Substitutions in a nanobody designed against RraB

The starting design is a 112-residue nanobody, and the prediction gives it no reliable position on its target, the ribonuclease E inhibitor RraB from the Rhizobium/Agrobacterium group. All structures and effects described here come from computation, not experiment.

Target sequence: MDDTFPDDEHGDVLRQMKEQGDDLSAPRDVDFSVVFPDEASAQSFIEIMKTHFDKIRYSKIETLEQPTWDVTATRFMIPSYREITQMEQLLGNAAAEFGGENDGWGCFSVIK

Starting nanobody: EVQLVESGGGLVQAGGSLRLSCVASGISFRLKYMAWYRQPPGNERDWVATIGYGSTNYADSVKGRFTVSRDNAKNTLYLQMNSLEPEDTATYYCWDNRRDIWGQGTLVTVSS

Predicted starting complex, target first:
């Protein structure tokens, strides 16, 4: 086990990326997802968060029992543990004000 | 390249079972929202099942017979299909909402 990453879900993802040959020092577009119970809440969240990200988009997920709006915010960044966890905290705190919650993060692989 | 690769399809007798897999490659992230769709021969693509972090939802036609699940450590989405009927014959696709990505599909044929 690579112990340069904490033993939690974010650390596990980063460890797996490194084990698969990802160059974690390379910046890339990192997508963060947040979900909301209504469109107005998603739009309000986007308005206050848009200066933190390179782009933000949203779509309605109609295949859940309750309508859900998925907001995806993209930032060009190095996916370090510190940066990922800080961004998730920022998004989660902002989202909670509008009844939203984090829905994960992801990025493309960058192989050296 | 980002890819979703379905597998596990085949020919099965009515009443039988199959387990489909969808492996994500070229993406390293915690998958939170994904879905299965199917396209019967000569018909439109229909929604089958959706999995989020704490919830699942199913089309009425498969409820009680199909189970969607995932293994985040393997970056893999599963569809367990039981009590298969000839009407379940279709090409099955997995879908990632975050990137609007589709797999190539895996054919399931259910014979009477």
């Amino acid at each position: 086990m690579d112990d340069t990453f904490p033993d939690d879900e974010h650390g596990d993802v980063l460890r797996q990326m490194k084990e698969q040959g990802d160059d974690l020092s390379a910046p890339r577009d990192v997508d963060f997802s947040v979900v909301f119970p209504d469109e107005a809440s998603a739009q309000s969240f986007i308005e206050i968060m848009k200066t933190h990200f390179d782009k933000i988009r949203y779509s309605k997920i109609e295949t859940l029992e309750q309508p859900t709006w998925d907001v995806t915010a993209t930032r060009f960044m190095i996916p370090s543990y510190r940066e990922i966890t800080q961004m998730e905290q920022l998004l989660g705190n902002a989202a909670a004000e509008f009844g939203g919650e984090n829905d994960g993060w992801g990025c493309f692989s960058v192989i050296k | 390249e980002v890819q979703l690769v379905e597998s596990g399809g085949g020919l099965v007798q009515a009443g039988g079972s199959l387990r489909l897999s969808c492996v994500a490659s070229g993406i390293s992230f915690r998958l939170k929202y994904m879905a299965w769709y199917r396209q019967p021969p000569g018909n439109e693509r229909d929604w089958v099942a959706t999995i989020g972090y704490g919830s699942t939802n199913y089309a009425d036609s498969v409820k009680g017979r199909f189970t969607v699940s995932r293994d985040n450590a393997k970056n893999t989405l599963y569809l367990q299909m039981n009590s298969l009927e000839p009407e379940d014959t279709a090409t099955y696709y997995c879908w990632d909402n975050r990137r609007d990505i589709w797999g190539q599909g895996t054919l399931v044929t259910v014979s009477s």

Residues are numbered sequentially along each chain, not by an antibody scheme. Each variant is made from, and compared with, the best design so far, called the reference.

1. What does G26V do in the nanobody's CDR1, where Gly26 has no contacts that can be trusted? Predicted affinity is essentially unchanged. The valine variant also lacks a settled position, so it says little about this site, and the starting design remains the reference.

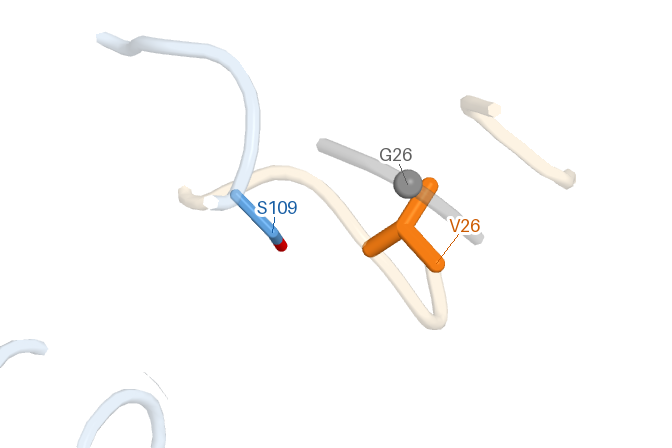
G26V near target Ser109, with the old side chain in gray, the new one in orange and target residues in blue. The close-ups each come from a single predicted structure, whose polar contacts are dashed; the description keeps to bonds found in a majority of the models.

2. Does F29Y, which adds a hydroxyl to another CDR1 residue with no known partner, make a difference? The calculation shows no real preference. Tyr29 grazes target Trp105 and Gly106, probably too lightly to matter, and the substitution is not kept.

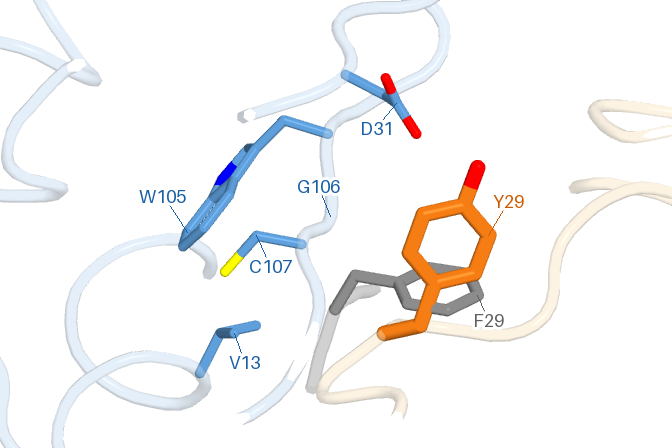
F29Y with target Val13, Asp31 and Trp105 to Cys107.

3. What if F29Y is combined with S28R, when neither original CDR1 residue has a defined contact? The pair is disfavored by the calculation and is dropped. Since F29Y alone is neutral, suspicion falls on Arg28 or on the combination, but without a dependable model of the complex no contact explains the loss.

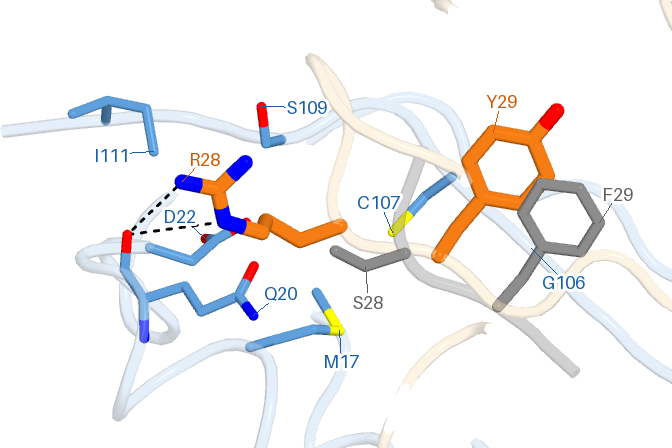
S28R and F29Y with target residues including Met17, Gln20, Asp22 and Cys107.

4. How does the design respond to Y53W, a larger ring in place of the CDR2 tyrosine, whose contacts are likewise uncertain? It is expected to bind about as well as before. Trp53 only brushes Glu9 in a target helix, so the extra surface apparently goes unused. The reference stands.

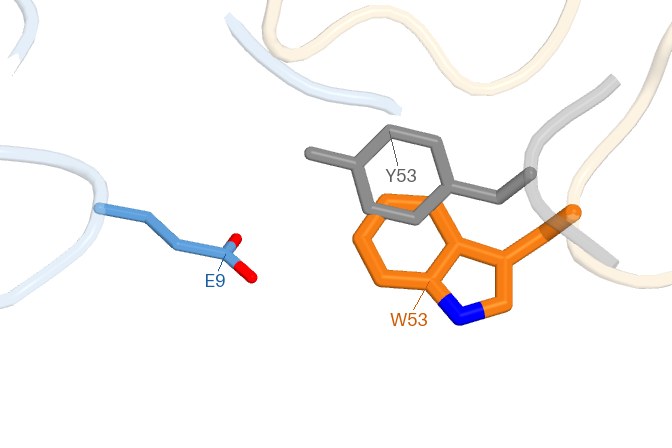
Y53W with target Glu9.

5. In CDR3, Arg99 has no established contacts either, so what comes of R99Y? Predicted affinity increases, and this variant becomes the reference. Tyr99 hydrogen-bonds to target Asp31 and packs against Phe108, both on strands. A ring tipped with a hydroxyl can serve a nonpolar neighbor and an acidic one together, which may help the nanobody settle here.

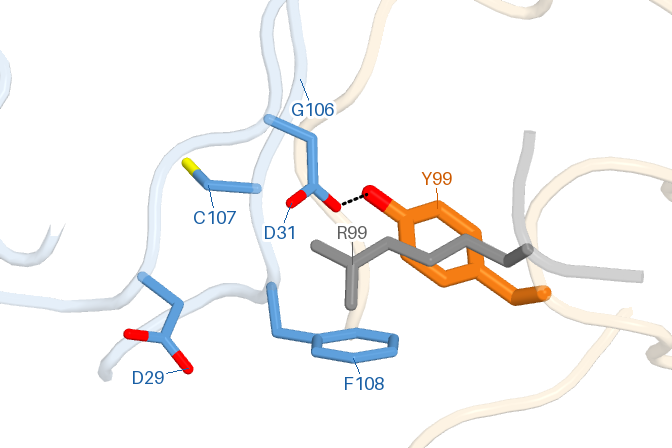
R99Y with target Asp29, Asp31 and Gly106 to Phe108.

6. Asn57 in CDR2 now lies along target Thr63, Leu64 and Glu65 and hydrogen-bonds to the Thr63 backbone. What happens with N57L? The variant is expected to be a weaker binder and is set aside. It no longer has a reliable position on the target. Leucine cannot make the hydrogen bond, which may matter at this stage, though the cause cannot be read from so uncertain a model.

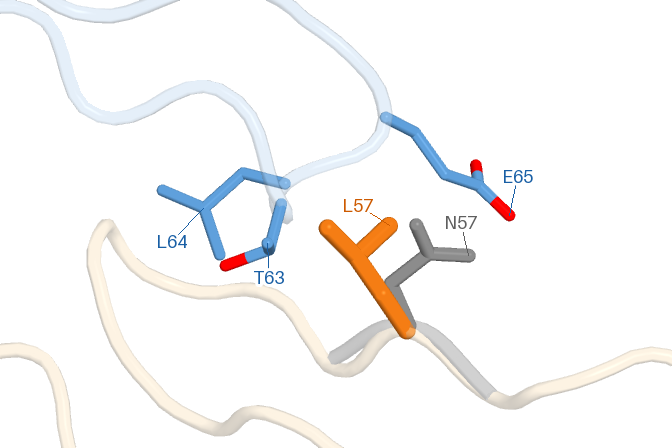
N57L, with the variant overlaid on the earlier design's pose, beside target Thr63, Leu64 and Glu65.

7. What does Y99N do to the position that contacts target Asp31 and Phe108? Predicted affinity stays about level, and tyrosine is retained. Asn99 hardly reaches Phe108, but the neighboring nanobody residue Arg98 gains a salt bridge with target Asp70. That may offset the lost contacts, so the ring is not indispensable in this background.

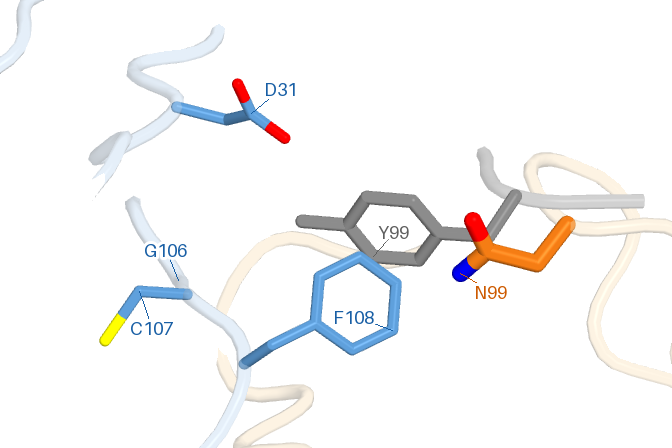
Y99N with target Asp31 and Gly106 to Phe108.

8. Lys32 in CDR1 just touches target Asp103, and Asn97 in CDR3 just touches target Ser59 and Ile61. What do K32Q and N97R do together? They are predicted to stabilize the complex, and both enter the reference. Gln32 remains marginal, whereas Arg97 hydrogen-bonds to Ser59, packs on Ile61 and forms a salt bridge with Asp70. Elsewhere, nanobody Arg98 engages target Trp105 and nanobody Lys63 pairs with target Glu65, while nanobody Tyr33 leaves Asp70. The long, charged arginine looks well suited to this patch, but neither substitution is tested alone, so the credit belongs to the pair.

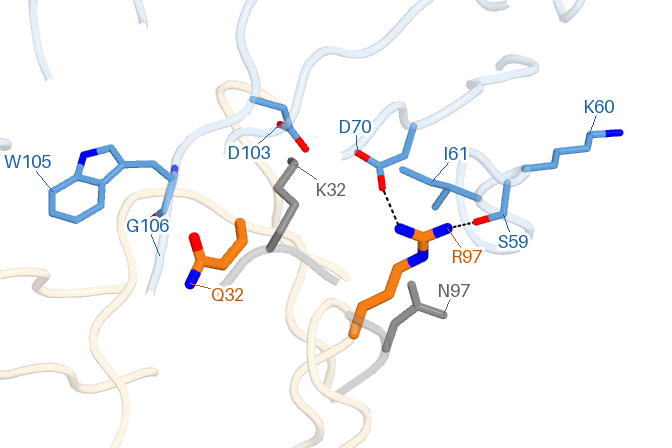
K32Q and N97R with target residues including Ser59, Ile61, Asp70 and Asp103.

9. How do G26I and L31I fare in CDR1, where the Gly26 backbone hydrogen-bonds to target Ser109 and Leu31 skims target Glu9, Asp103 and Gly104? Predicted affinity decreases, so neither is kept. Ile26 has no steady contact, and Ile31 only grazes Asp103. Nanobody Arg30 loses its backbone bond to target Trp105, and the Lys63 salt bridge goes too. Side chains that branch close to the backbone may disturb how this loop lies, although the two effects cannot be separated and valine at 26 was neutral before the design had a settled position.

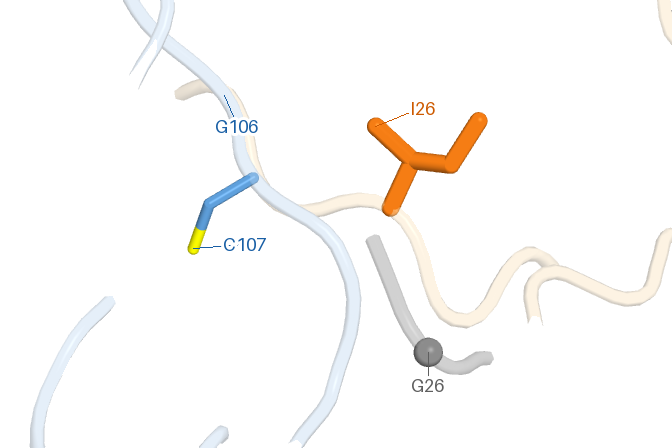
G26I, with the old binder overlaid on the new pose, near target Gly106 and Cys107.

10. Tyr33 of CDR1 rests against target Val35, Ile61, Leu64 and Asp103. What follows when Y33F removes its hydroxyl? The calculation rates the two about equally, and the reference is unchanged. Phe33 packs on the same residues, suggesting that the ring does the work on this mostly nonpolar patch. The nanobody's Lys63 salt bridge and its Arg98 hydrogen bond to target Trp105 disappear at no evident cost.

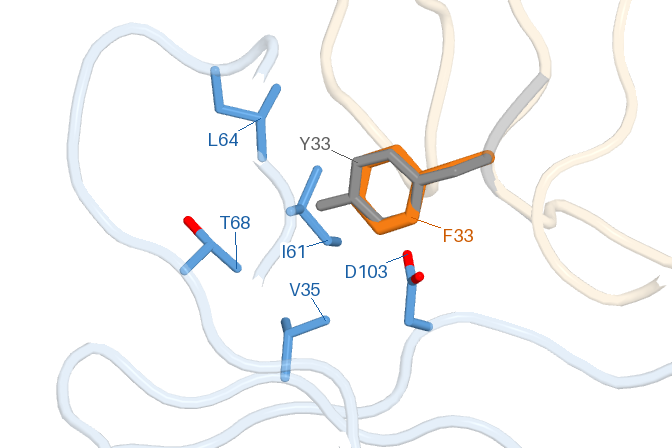
Y33F with target Val35, Ile61, Leu64, Thr68 and Asp103.

11. Gln32 makes only glancing contact with target Asp103, so what is the effect of removing its side chain with Q32G? The variant is expected to be a stronger binder and takes over as the reference. The Gly32 backbone hydrogen-bonds to Asp103, nanobody Leu31 packs on target Asp103 and Gly104, and nanobody Arg30 bonds to target Asn102. The Lys63 salt bridge and the packing of nanobody Tyr53 on Asp103 are lost. Glycine's small size and flexibility probably let CDR1 lie closer to this strand.

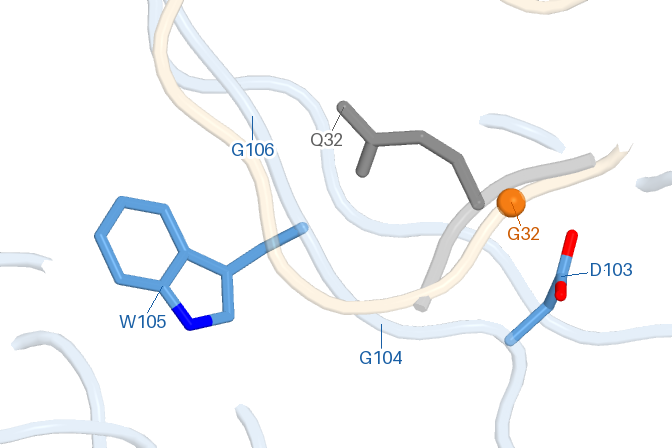
Q32G with target Asp103 to Gly106.

12. Arg30 in CDR1 forms salt bridges with target Glu9 and Glu88, hydrogen-bonds to Asn102, packs on Glu9, His10 and Trp105, and pairs its backbone with that of Trp105. What does R30F bring? It is favored by the calculation and is carried forward. Phe30 gives up the salt bridges and the Asn102 bond, but keeps the backbone pairing and extends the packing to Val13 and Gly104. A ring seems to fill this space between helix and strand better, and salt bridges often yield little net gain because charged groups must shed water to form them.

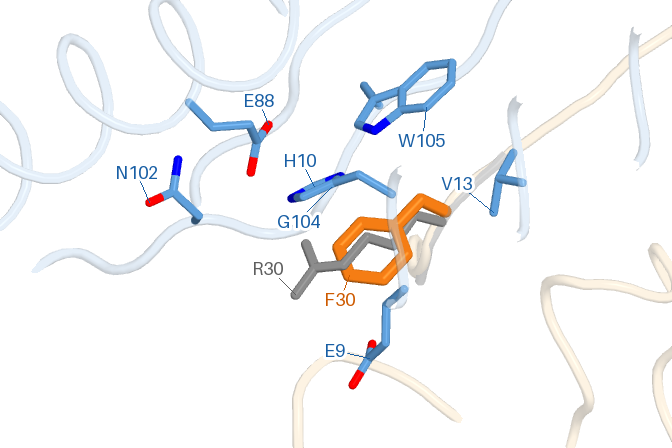
R30F with target residues including Glu9, His10, Val13, Glu88 and Trp105.

13. Ser28 of CDR1 touches target Met17 and shares a backbone hydrogen bond with Cys107. Does S28V shift the balance? Predicted affinity hardly moves, and serine stays. Val28 preserves both contacts and adds packing on Trp105. The backbone bond, which either small residue can supply, may be the main contribution here.

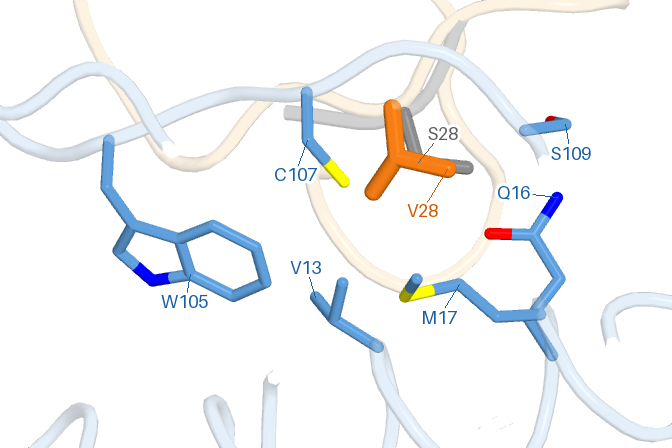
S28V with target residues including Met17, Trp105 and Cys107.

14. What about G32D, at the residue whose backbone now pairs with that of target Asp103? This is predicted to destabilize the complex, and glycine is kept. Asp32 makes no lasting contact, nanobody Arg98 loses its bond to the Asp103 backbone, and nanobody Tyr99 comes off target Gly106. A side chain probably obstructs the close approach, and a negative charge beside Asp103 may add repulsion.

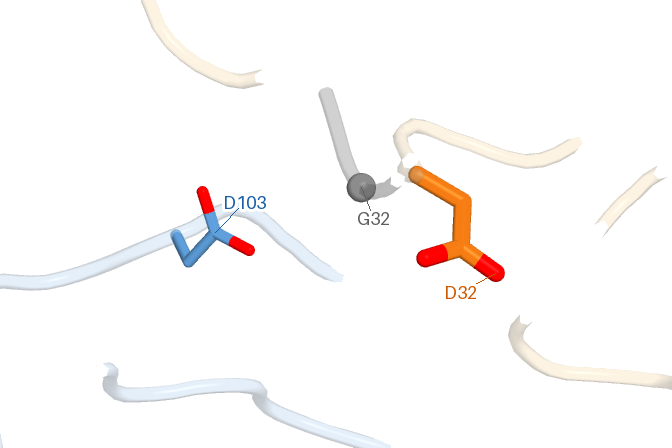
G32D with target Asp103.

15. Suppose G32W is paired with R98G. Gly32 holds the backbone bond to target Asp103, while Arg98 in CDR3 hydrogen-bonds to target Ser33, Arg57, Asp103 and Trp105 and packs on Trp105. How does the exchange turn out? The calculation disfavors it, and the reference stands. Trp32 packs on target Asp31, Trp105 and Gly106, but Gly98 keeps only the backbone bond to Arg57. Nanobody Leu31 loses its packing and Arg97 its bond to target Lys60, while framework Asn75 gains contact with target Gln16. New packing apparently fails to repay the lost interactions, though neither substitution can be blamed alone.

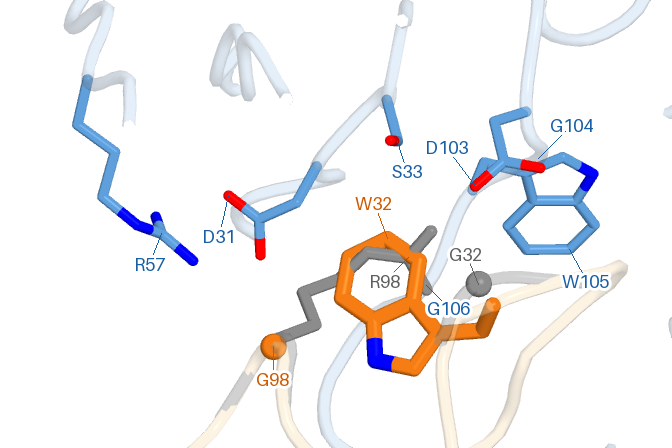
G32W and R98G with target residues including Asp31, Ser33, Arg57, Asp103 and Trp105.

16. Tyr99 by now packs on target Asp31, Gly106 and Phe108 and hydrogen-bonds to Asp31 and the backbone of Gly106 and Cys107. What happens when Y99R restores the original residue? Predicted affinity decreases sharply, so tyrosine stays. Arg99 forms a salt bridge with Asp31 and still touches Phe108, but the bonds to the strand backbone are gone. Nanobody Gly26, Leu31 and Tyr53 also lose contacts, with target Ser109, Asp103 and Glu101 respectively. The long, charged side chain seems to fit poorly and unsettle the wider interface, a cost not seen with the small, neutral asparagine in an earlier background.

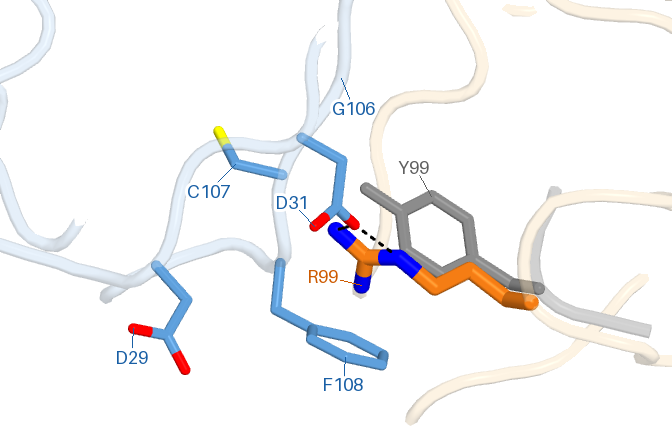
Y99R with target Asp29, Asp31 and Gly106 to Phe108.

17. Asn57 still hydrogen-bonds to the backbone of target Thr63. How does N57F compare? The variant is expected to be neither stronger nor weaker and is not adopted. Phe57 packs on target Leu64, while both its own position and nanobody Thr50 lose their hydrogen bonds to Thr63. Packing may compensate, or the interface may now tolerate change better than when leucine was tried. Either way, the asparagine's bond is not essential here.

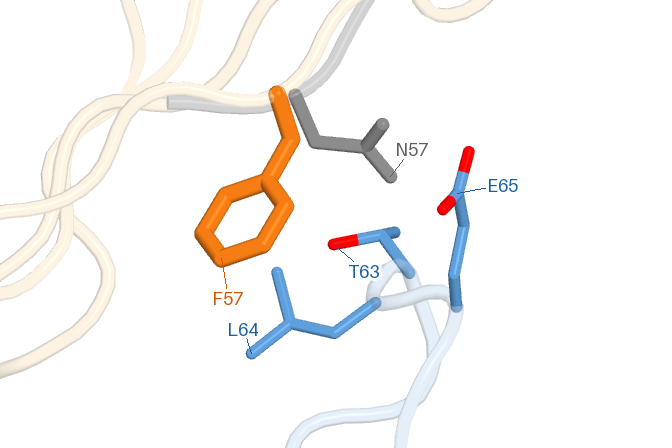
N57F with target Thr63, Leu64 and Glu65.

18. Ile27 in CDR1 packs against target Phe108, so what does I27Y make of that contact? The substitution is predicted to stabilize the complex and joins the reference. Tyr27 has the same partner, and the only other change is that nanobody Arg97 stops packing on target Asp70. Two aromatic rings may fit together better, but the contacts alone do not explain the gain.

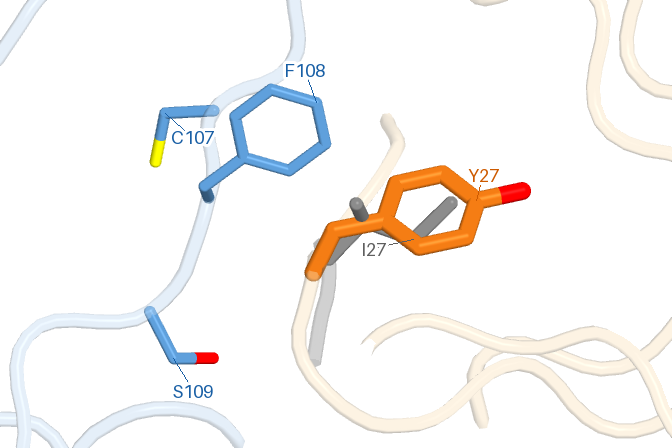
I27Y with target Cys107, Phe108 and Ser109.

19. And G32N, which puts an uncharged amide on the residue that pairs with the target Asp103 backbone? This variant is expected to be a much weaker binder and is discarded. Asn32 scarcely touches Asp103, nanobody Leu31 loses its packing on Asp103 and Gly104, and nanobody Arg98 loses its bond to Asp103. Charge therefore cannot be the whole explanation for aspartate's result. More likely, the close fit leaves little room for a side chain.

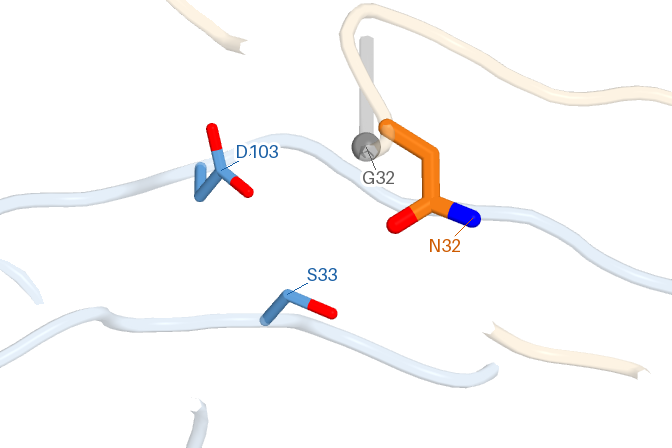
G32N with target Ser33 and Asp103.

The best design overall is variant 18, which differs from the start by I27Y, R30F, K32G, N97R and R99Y. Its predicted affinity is far higher, and its interface is modelled with confidence.

Final nanobody: EVQLVESGGGLVQAGGSLRLSCVASGYSFFLGYMAWYRQPPGNERDWVATIGYGSTNYADSVKGRFTVSRDNAKNTLYLQMNSLEPEDTATYYCWDRRYDIWGQGTLVTVSS

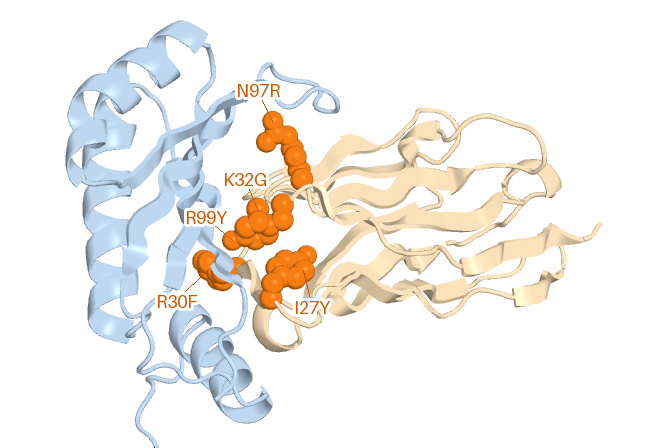
The final complex, with the target in pale blue, the nanobody in pale orange and the side chains that differ from the start as orange spheres.

What, then, does RraB want from a binder? The predictions favor a CDR1 that lies close along the target from Asp103 to Ser109, with backbone hydrogen bonds from nanobody positions 26, 28, 30 and 32. Glycine is clearly preferred at 32, and serine or valine serves at 28. Aromatic rings are favored around this stretch: Tyr27 on target Phe108, Phe30 between the helix and Trp105, and either tyrosine or phenylalanine at 33 against Val35, Ile61 and Leu64.

In CDR3, the predictions favor Tyr99, which combines packing with hydrogen bonds to target Asp31 and the strand backbone. Arg97 reaches target Ser59 and Asp70, and Arg98 bonds to Ser33, Asp103 and Trp105, although each arginine is tested only alongside another substitution. At the CDR2 edge, asparagine and phenylalanine at 57 fare alike, while leucine is disfavored in an early background.

The calculations argue against a side chain at 32, arginine at 99, and the pairing of isoleucines at 26 and 31. They also argue against adding or keeping a charge merely because an acidic residue is near: at both 30 and 99, an aromatic ring is predicted to bind better than an arginine that makes a salt bridge.